# Side-chain swaps in a minibinder against a streptococcal peptidase C51 protein

The target was the peptidase C51 domain-containing protein from Streptococcus.

Target sequence: MTTQKQLLDKLESVVNQRLTVPTNPYGGQCVALIDNILQYQGLYKLNFSYVNAIDCLDRAASLGLKVTGFNGANNPPVGAVFVSNCLPYHEFGHIGFVVAHNADGTVTTIEQNIDSNADALYNGGWTRKVIRNLSSDGTFSYVNWQAPAQQMLGWFELPFDNDTPQPAEEKVNLRLLA

Starting binder: MTYKERMKEAVRSLDMKAFRQVLREFYAQLRAESGDYSEAALWAEPSPEEIEAAILYLELARKIMASANAQ

Modelled complex:
């Protein structure tokens, strides 16, 4: 069983790399990050191959993971995997890891395929550590990155061994704003 | 039934899986009709139909959340 620290350390180690999986010959897609980390790094044996990001909440539920929908007032905890809706641009969705809650109310994420490269369908992007803001209407926008805002749908949580909690400024707390 | 009608039916039925299937068909048809699978096509100005699909998806998501929270 994996500790939260082990997950977060692994995620930090792959920032600015292009992660691939054996089941996707192109690599660099947002789900390729999730599948690589959760299936191929020895931390878990959770299979997210052959699924679009938009469908990953259902896949997580089928794997026995705790799935939570966004309700306007809640927030994905550190260590969770968020799923967002990219309409009206495309139907595939987007997915990434929440790695910190920041003191100003923003969150830090690690996610892949936000680089707008010329061949995004085949080559994707790179894993990037970025800052996002989640509004009560579900708008999940980038603070320090140039890409379109998305709509938060929900997240799933991973099982962890007992671990030292994240420092208070990074830990999920009661959200006072909706 | 049109894609819009099928989306509205999925909203009435609180059926996100059905809604996402209609979305996949809708976008696949748009790409097939245009023949353009480039990144630029993904970020092109959305049509009114695509904007309406986004509005309906948000409505469905909010209704499912409201239903789950009411327990």
């Amino acid at each position: 069983m994996t500790t939260q620290k082990q997950l977060l350390d692994k995620l930090e180690s792959v920032v600015n790399q292009r992660l691939t999986v054996p089941t996707n010959p192109y690599g660099g897609q947002c789900v390729a990050l999730i599948d690589n980390i959760l299936q191929y790094q020895g931390l878990y044996k959770l299979n997210f191959s052959y699924v679009n990001a938009i469908d990953c909440l259902d896949r997580a539920a089928s794997l026995g993971l705790k799935v939570t929908g966004f309700n306007g007032a809640n927030n994905p905890p550190v260590g969770a995997v968020f799923v967002s809706n990219c309409l009206p641009y495309h139907e595939f969705g987007h997915i990434g890891f929440v790695v910190a809650h920041n003191a100003d109310g923003t969150v830090t994420t690690i996610e892949q395929n936000i680089d707008s490269n010329a061949d995004a369908l085949y080559n994707g992007g790179w894993t990037r550590k970025v800052i996002r803001n989640l509004s009560s209407d579900g708008t999940f926008s980038y603070v320090n990155w140039q890409a379109p805002a998305q709509q938060m749908l929900g997240w799933f949580e991973l099982p962890f061994d007992n671990d030292t909690p994240q420092p208070a400024e990074e830990k999920v707390n009661l959200r006072l704003l909706a | 039934m049109t894609y819009k009608e099928r989306m509205k039916e999925a909203v009435r039925s609180l059926d996100m899986k059905a809604f996402r299937q209609v979305l996949r068909e809708f976008y696949a048809q748009l790409r097939a009709e245009s023949g353009d699978y480039s990144e630029a096509a993904l970020w092109a100005e959305p049509s009114p139909e695509e904007i309406e699909a986004a509005i309906l998806y948000l409505e469905l998501a909010r209704k499912i959340m409201a239903s789950a929270n009411a327990q």

All structures and binding effects described here were computed, and none was measured.

## R20W and R31E

The first mutant combined R20W and R31E in helix 2 and ranked worse than the starting template. Binder R20 had formed salt bridges with target D55 and D58, and binder R31 with target E91. The mutant had no reliable pose, plausibly because these acidic residues lost their partners and one now faced a like charge.

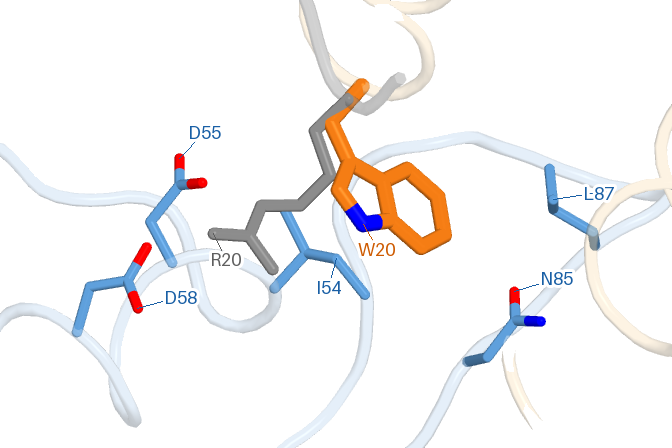
R20W overlaid on the template pose near target I54, D55 and D58, with the old side chain gray, the new one orange and target residues blue. Each close-up shows one of several predicted models, with close polar atoms joined by dashes; a bond that most other predictions lack is treated as absent in the text.

## Y27I and Y57F

Swapping Y27I in helix 2 together with Y57F in helix 4 also ranked worse. Binder Y27 had rested against target L87, H90 and E91 and hydrogen-bonded to the P88 backbone, while binder Y57 covered target I54, N85, L87 and L153. Placement became uncertain, and the pair alone could not show which swap was responsible.

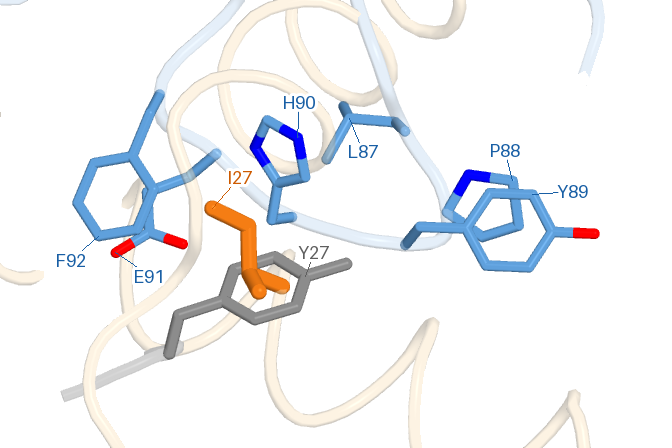
Y27I overlaid on the template pose, beside target L87 through F92.

## Y27I

On its own, Y27I ranked worse and was enough to unsettle the pose. A short, branched isoleucine probably could not cover the target's L87–E91 loop as a flat ring did.

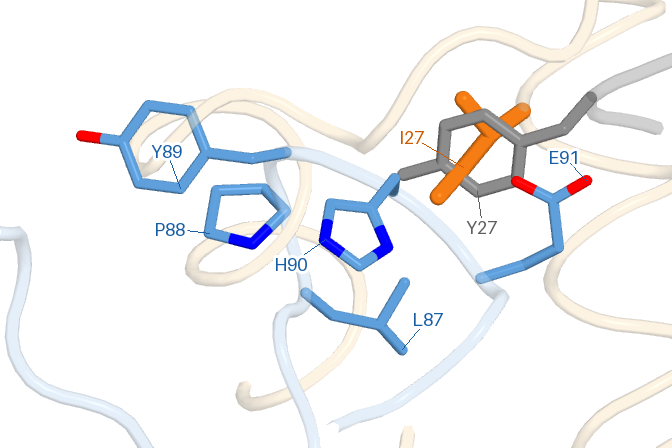
Y27I on the template pose, with target L87 through E91.

## A61H

A61H, in helix 4, ranked better and became the template. The alanine had only grazed target L153. Histidine packed against that leucine and hydrogen-bonded to the backbone of target F70, suggesting that there had been room for a larger side chain with a polar edge.

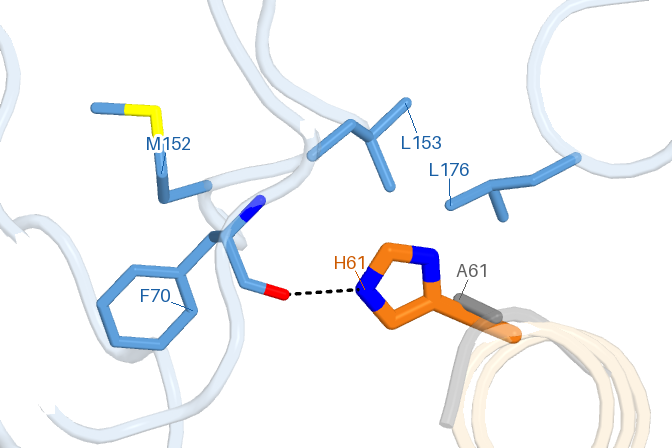
A61H with target F70, M152, L153 and L176.

## E39K and L42I

The helix 3 pair E39K and L42I left the ranking about level, and the template stayed. Binder E39 had lain against target A120 and L121, whereas lysine merely brushed A118. Binder L42 had skimmed target Y89, H90 and F92, and isoleucine kept only the touch on Y89. Binder I51 also left target P88, yet these losses had little apparent cost.

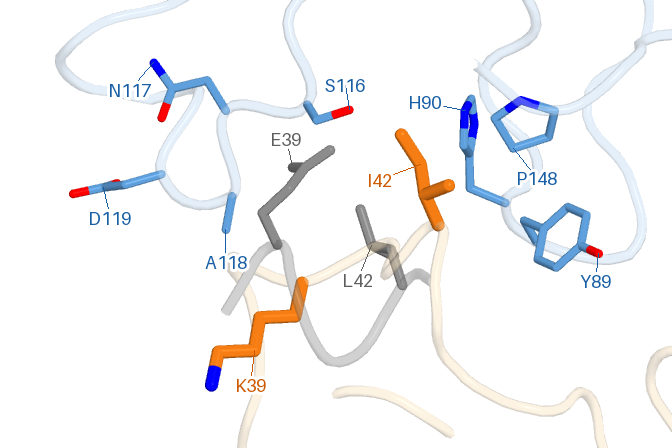
E39K and L42I near target Y89, H90 and A118.

## L42F and A44L

With L42F in helix 3 and A44L in the following loop, the design ranked worse. Phenylalanine made firmer contact with target H90, while the new leucine, like alanine, hardly reached target Y89. Farther away, binder M65 lost its packing against target G69, so the added bulk may have shifted the binder.

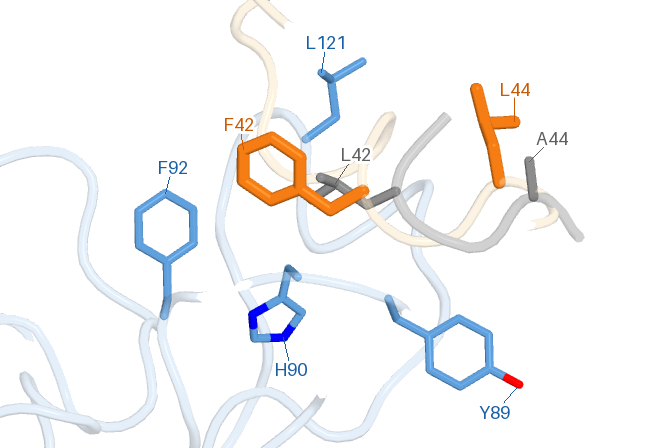
L42F and A44L near target Y89, H90 and F92.

## E50L and H61E

E50L and H61E, both in helix 4, ranked far worse. Binder E50 had made only glancing contact with target P88 and Y89, but binder H61 had supplied the hydrogen bond to target F70 and packing against L153. Losing those was a plausible cause, though no dependable pose emerged and neither swap was isolated.

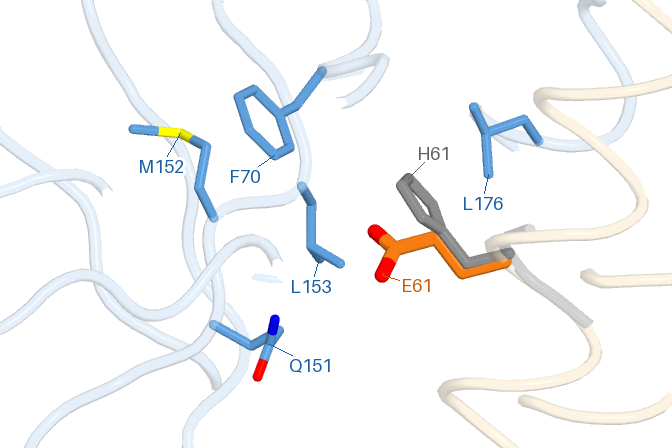
H61E overlaid on the template pose, near target F70 and L153.

## K17R

The conservative helix 2 swap K17R ranked about the same and was not kept. Lysine had no lasting target contact, whereas arginine formed a salt bridge with target D58. That aspartate had already paired with binder R20 in the starting design, so another partner may have added little.

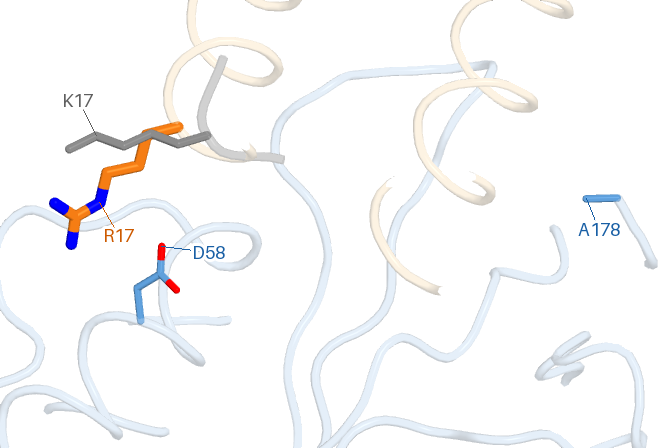
K17R with target D58 and A178.

## Y27W

Enlarging the helix 2 ring with Y27W ranked far worse. Tyrosine had fitted along the target's L87–E91 loop, but the tryptophan mutant could not be placed convincingly. Aromatic character apparently was not enough, and the indole was probably too bulky.

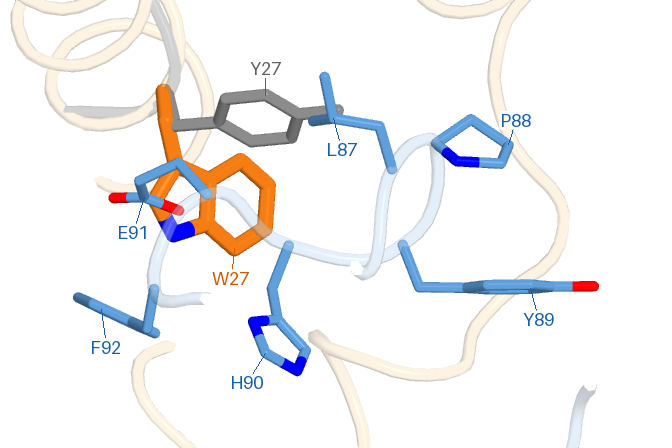
Y27W on the template pose, beside target L87 through F92.

## I64D

I64D, late in helix 4, ranked far worse. The isoleucine had no persistent target contact in the template, so lost contacts did not explain why the pose became uncertain. Aspartate is a poor helix former and costly to bury, and either property could have mattered.

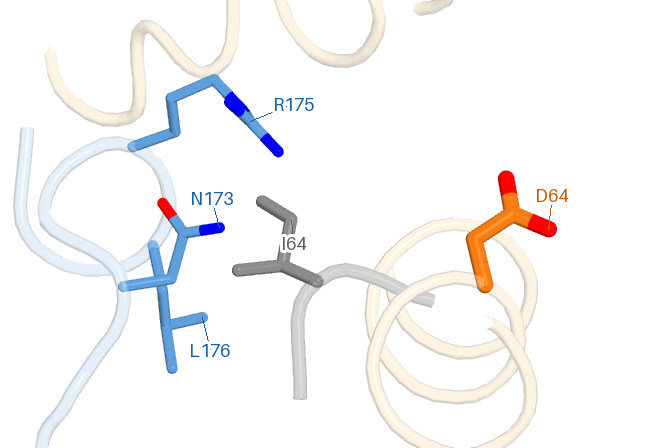
I64D overlaid on the template pose, near target N173, R175 and L176.

## R31N and P46L

The mutant carrying R31N in helix 2 and P46L in the loop before helix 4 ranked far worse, with no settled pose. Binder R31 had paired with target E91 and leaned on F92, and binder P46 had sat against target P88 and Y89. Asparagine lacks arginine's charge and reach, and leucine lacks proline's rigidity, so either swap might have hurt.

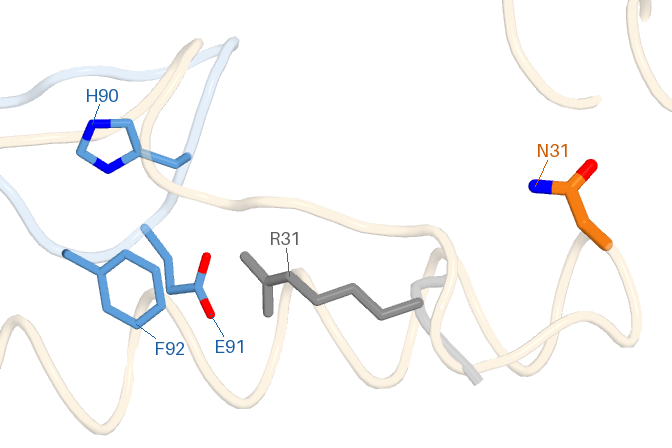
R31N on the template pose, with target H90, E91 and F92.

## L23F and A40G

Together, L23F in helix 2 and A40G in helix 3 ranked far worse. Binder L23 had packed against target L87, while binder A40 had no regular partner on the target. The mutant's placement was unreliable. Phenylalanine may have crowded the interface, or glycine may have loosened its helix.

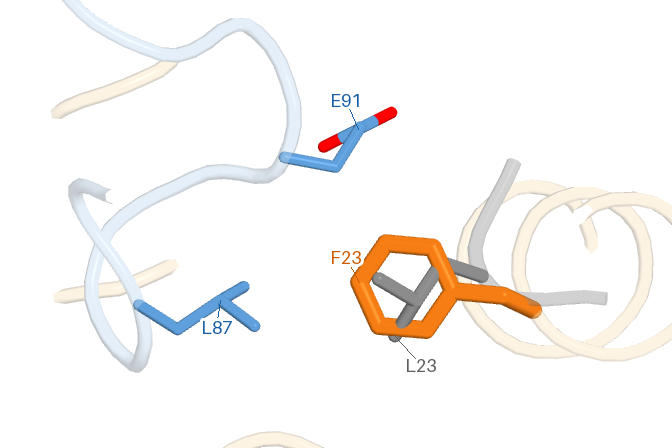
L23F with target L87 and E91.

## R24E and Y27Q

R24E with Y27Q, both in helix 2, likewise ranked far worse and gave no clear pose. In this template, binder R24 had lightly touched target D55 and E91, which a glutamate would be expected to repel. Glutamine meanwhile removed the ring that had covered target L87 and H90.

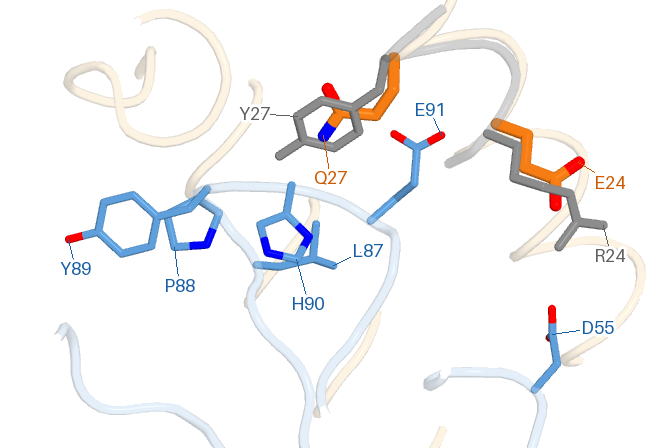
R24E and Y27Q near target D55 and L87 through E91.

## E50Q and Y57F

The helix 4 swaps E50Q and Y57F ranked far better, and both entered the template. Where glutamate had only skirted target P88 and Y89, glutamine hydrogen-bonded to the P88 backbone, its amide offering a donor that a carboxylate lacks. Binder F57 kept the tyrosine's contacts with target L87 and L153 and added I54 and N85, although binder I51 lost its contact with target P88. Either swap could have contributed.

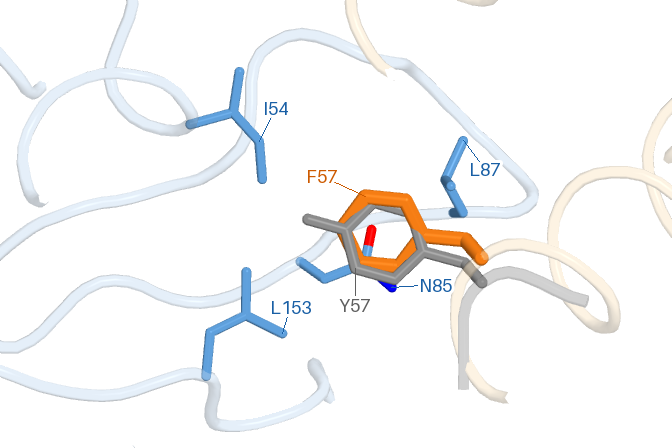
Y57F among target I54, N85, L87 and L153.

## Y27F and F57Y

Y27F in helix 2, combined with the reversion F57Y in helix 4, ranked better and was carried forward. Binder F27 gave up the packing and hydrogen bond with target P88 but still covered L87, Y89, H90 and E91. Binder Y57 withdrew to target L87 and L153, and binder H61 regained its hydrogen bond to target F70.

The ring at position 27 therefore seemed to matter more than its hydroxyl. The further improvement with Y57 restored also hinted that Q50 had been useful, though it was never tested alone.

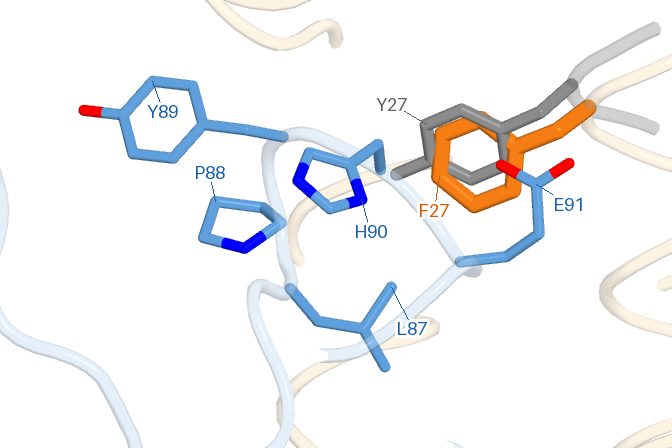
Y27F beside target L87 through E91.

## Y3F and L58T

Pairing Y3F in helix 1 with L58T in helix 4 ranked worse. Neither ring at position 3 engaged the target consistently, and threonine lost the leucine's packing against target Q151. Binder Y57 picked up target N85, but binder E39 left target A120, and binder H61 and R62 lost their hydrogen bonds to the backbones of target F70 and D137, respectively. These scattered losses suggested a small change in seating.

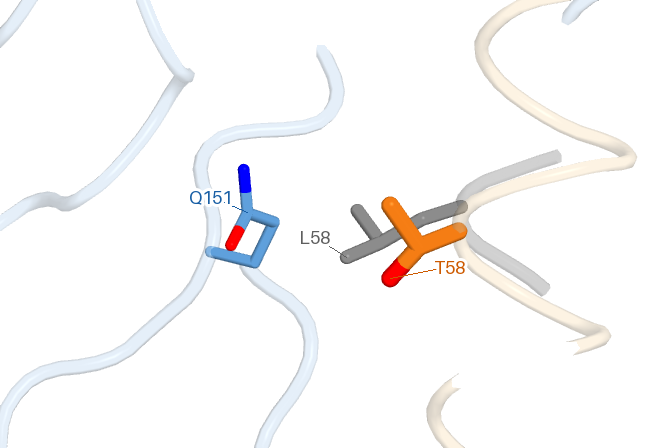
L58T with target Q151.

## E39F

E39F, in helix 3, ranked worse. Phenylalanine extended the glutamate's contact with target A120 to L121, and binder Y57 gained target I54, but the hydrogen bond from binder H61 to target F70 disappeared. The extra packing apparently did not make up for that loss.

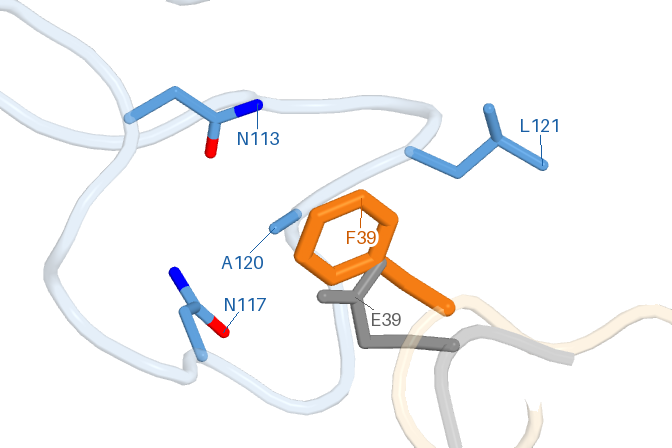
E39F near target N117, A120 and L121.

## L30K and L58T

L30K in helix 2 with L58T in helix 4 ranked roughly even with the template and was not adopted. Neither leucine nor lysine at position 30 held a target contact. Threonine again lost target Q151, this time without the wider losses. That contact thus seemed dispensable, and the earlier decline may have involved Y3F, unless L30K compensated here.

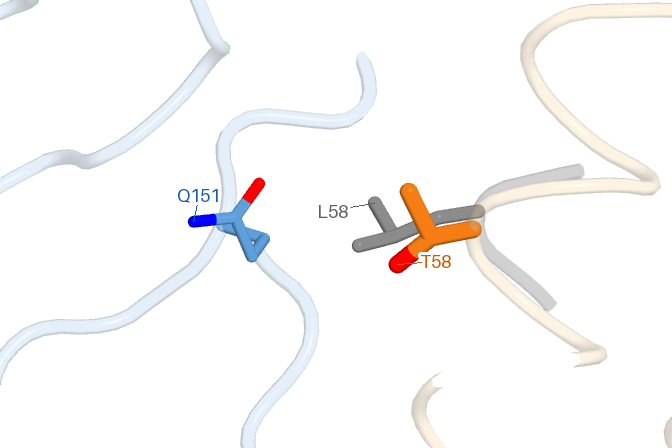
L58T beside target Q151.

## The final design: Y27F, E50Q and A61H

The best design came from the Y27F and F57Y mutant. It differed from the start by Y27F, E50Q and A61H, ranked far better, and had a confidently predicted interface.

Final binder: MTYKERMKEAVRSLDMKAFRQVLREFFAQLRAESGDYSEAALWAEPSPEQIEAAILYLELHRKIMASANAQ

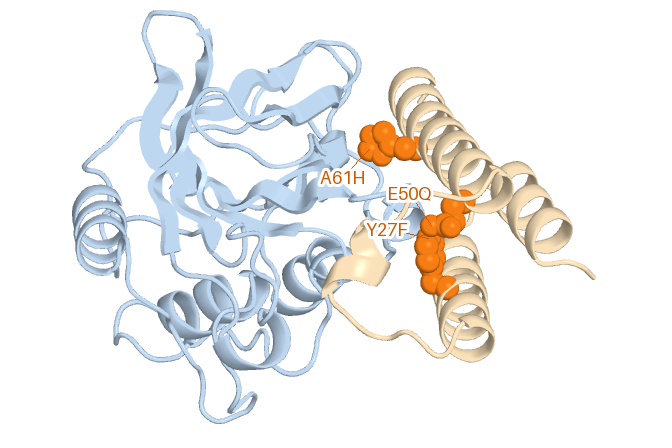
The final complex, with the target pale blue, the binder pale orange and the side chains changed from the start as orange spheres.

## What this target wants from a binder

The predictions favored a close fit around the target's L87–F92 loop, supplied by binder L23, F27, L42, W43, P46, A54 and Y57. Position 27 did best with a phenylalanine or tyrosine ring, and both rings appeared in improved designs at 57. Hydrogen bonds to the target backbone surrounded this packing, from binder Q50, H61 and R62 to target P88, F70 and D137, respectively. Of the retained swaps, only A61H was shown to help alone.

The favored design also kept arginines at 20, 24 and 31 opposite the target's acidic D55, D58 and E91. At the end of helix 4, hydrophobic binder I64 met target L176 and L177 in the final model, and binder M65 met target G69–N71 and V172.

The predictions disfavored isoleucine or tryptophan at 27, aspartate at 64 and phenylalanine at 39. Mutants that removed those arginines, P46 or H61, or enlarged L23 or L42, also ranked worse, though always alongside a second swap. An added salt bridge or packing contact did not by itself ensure better predicted binding.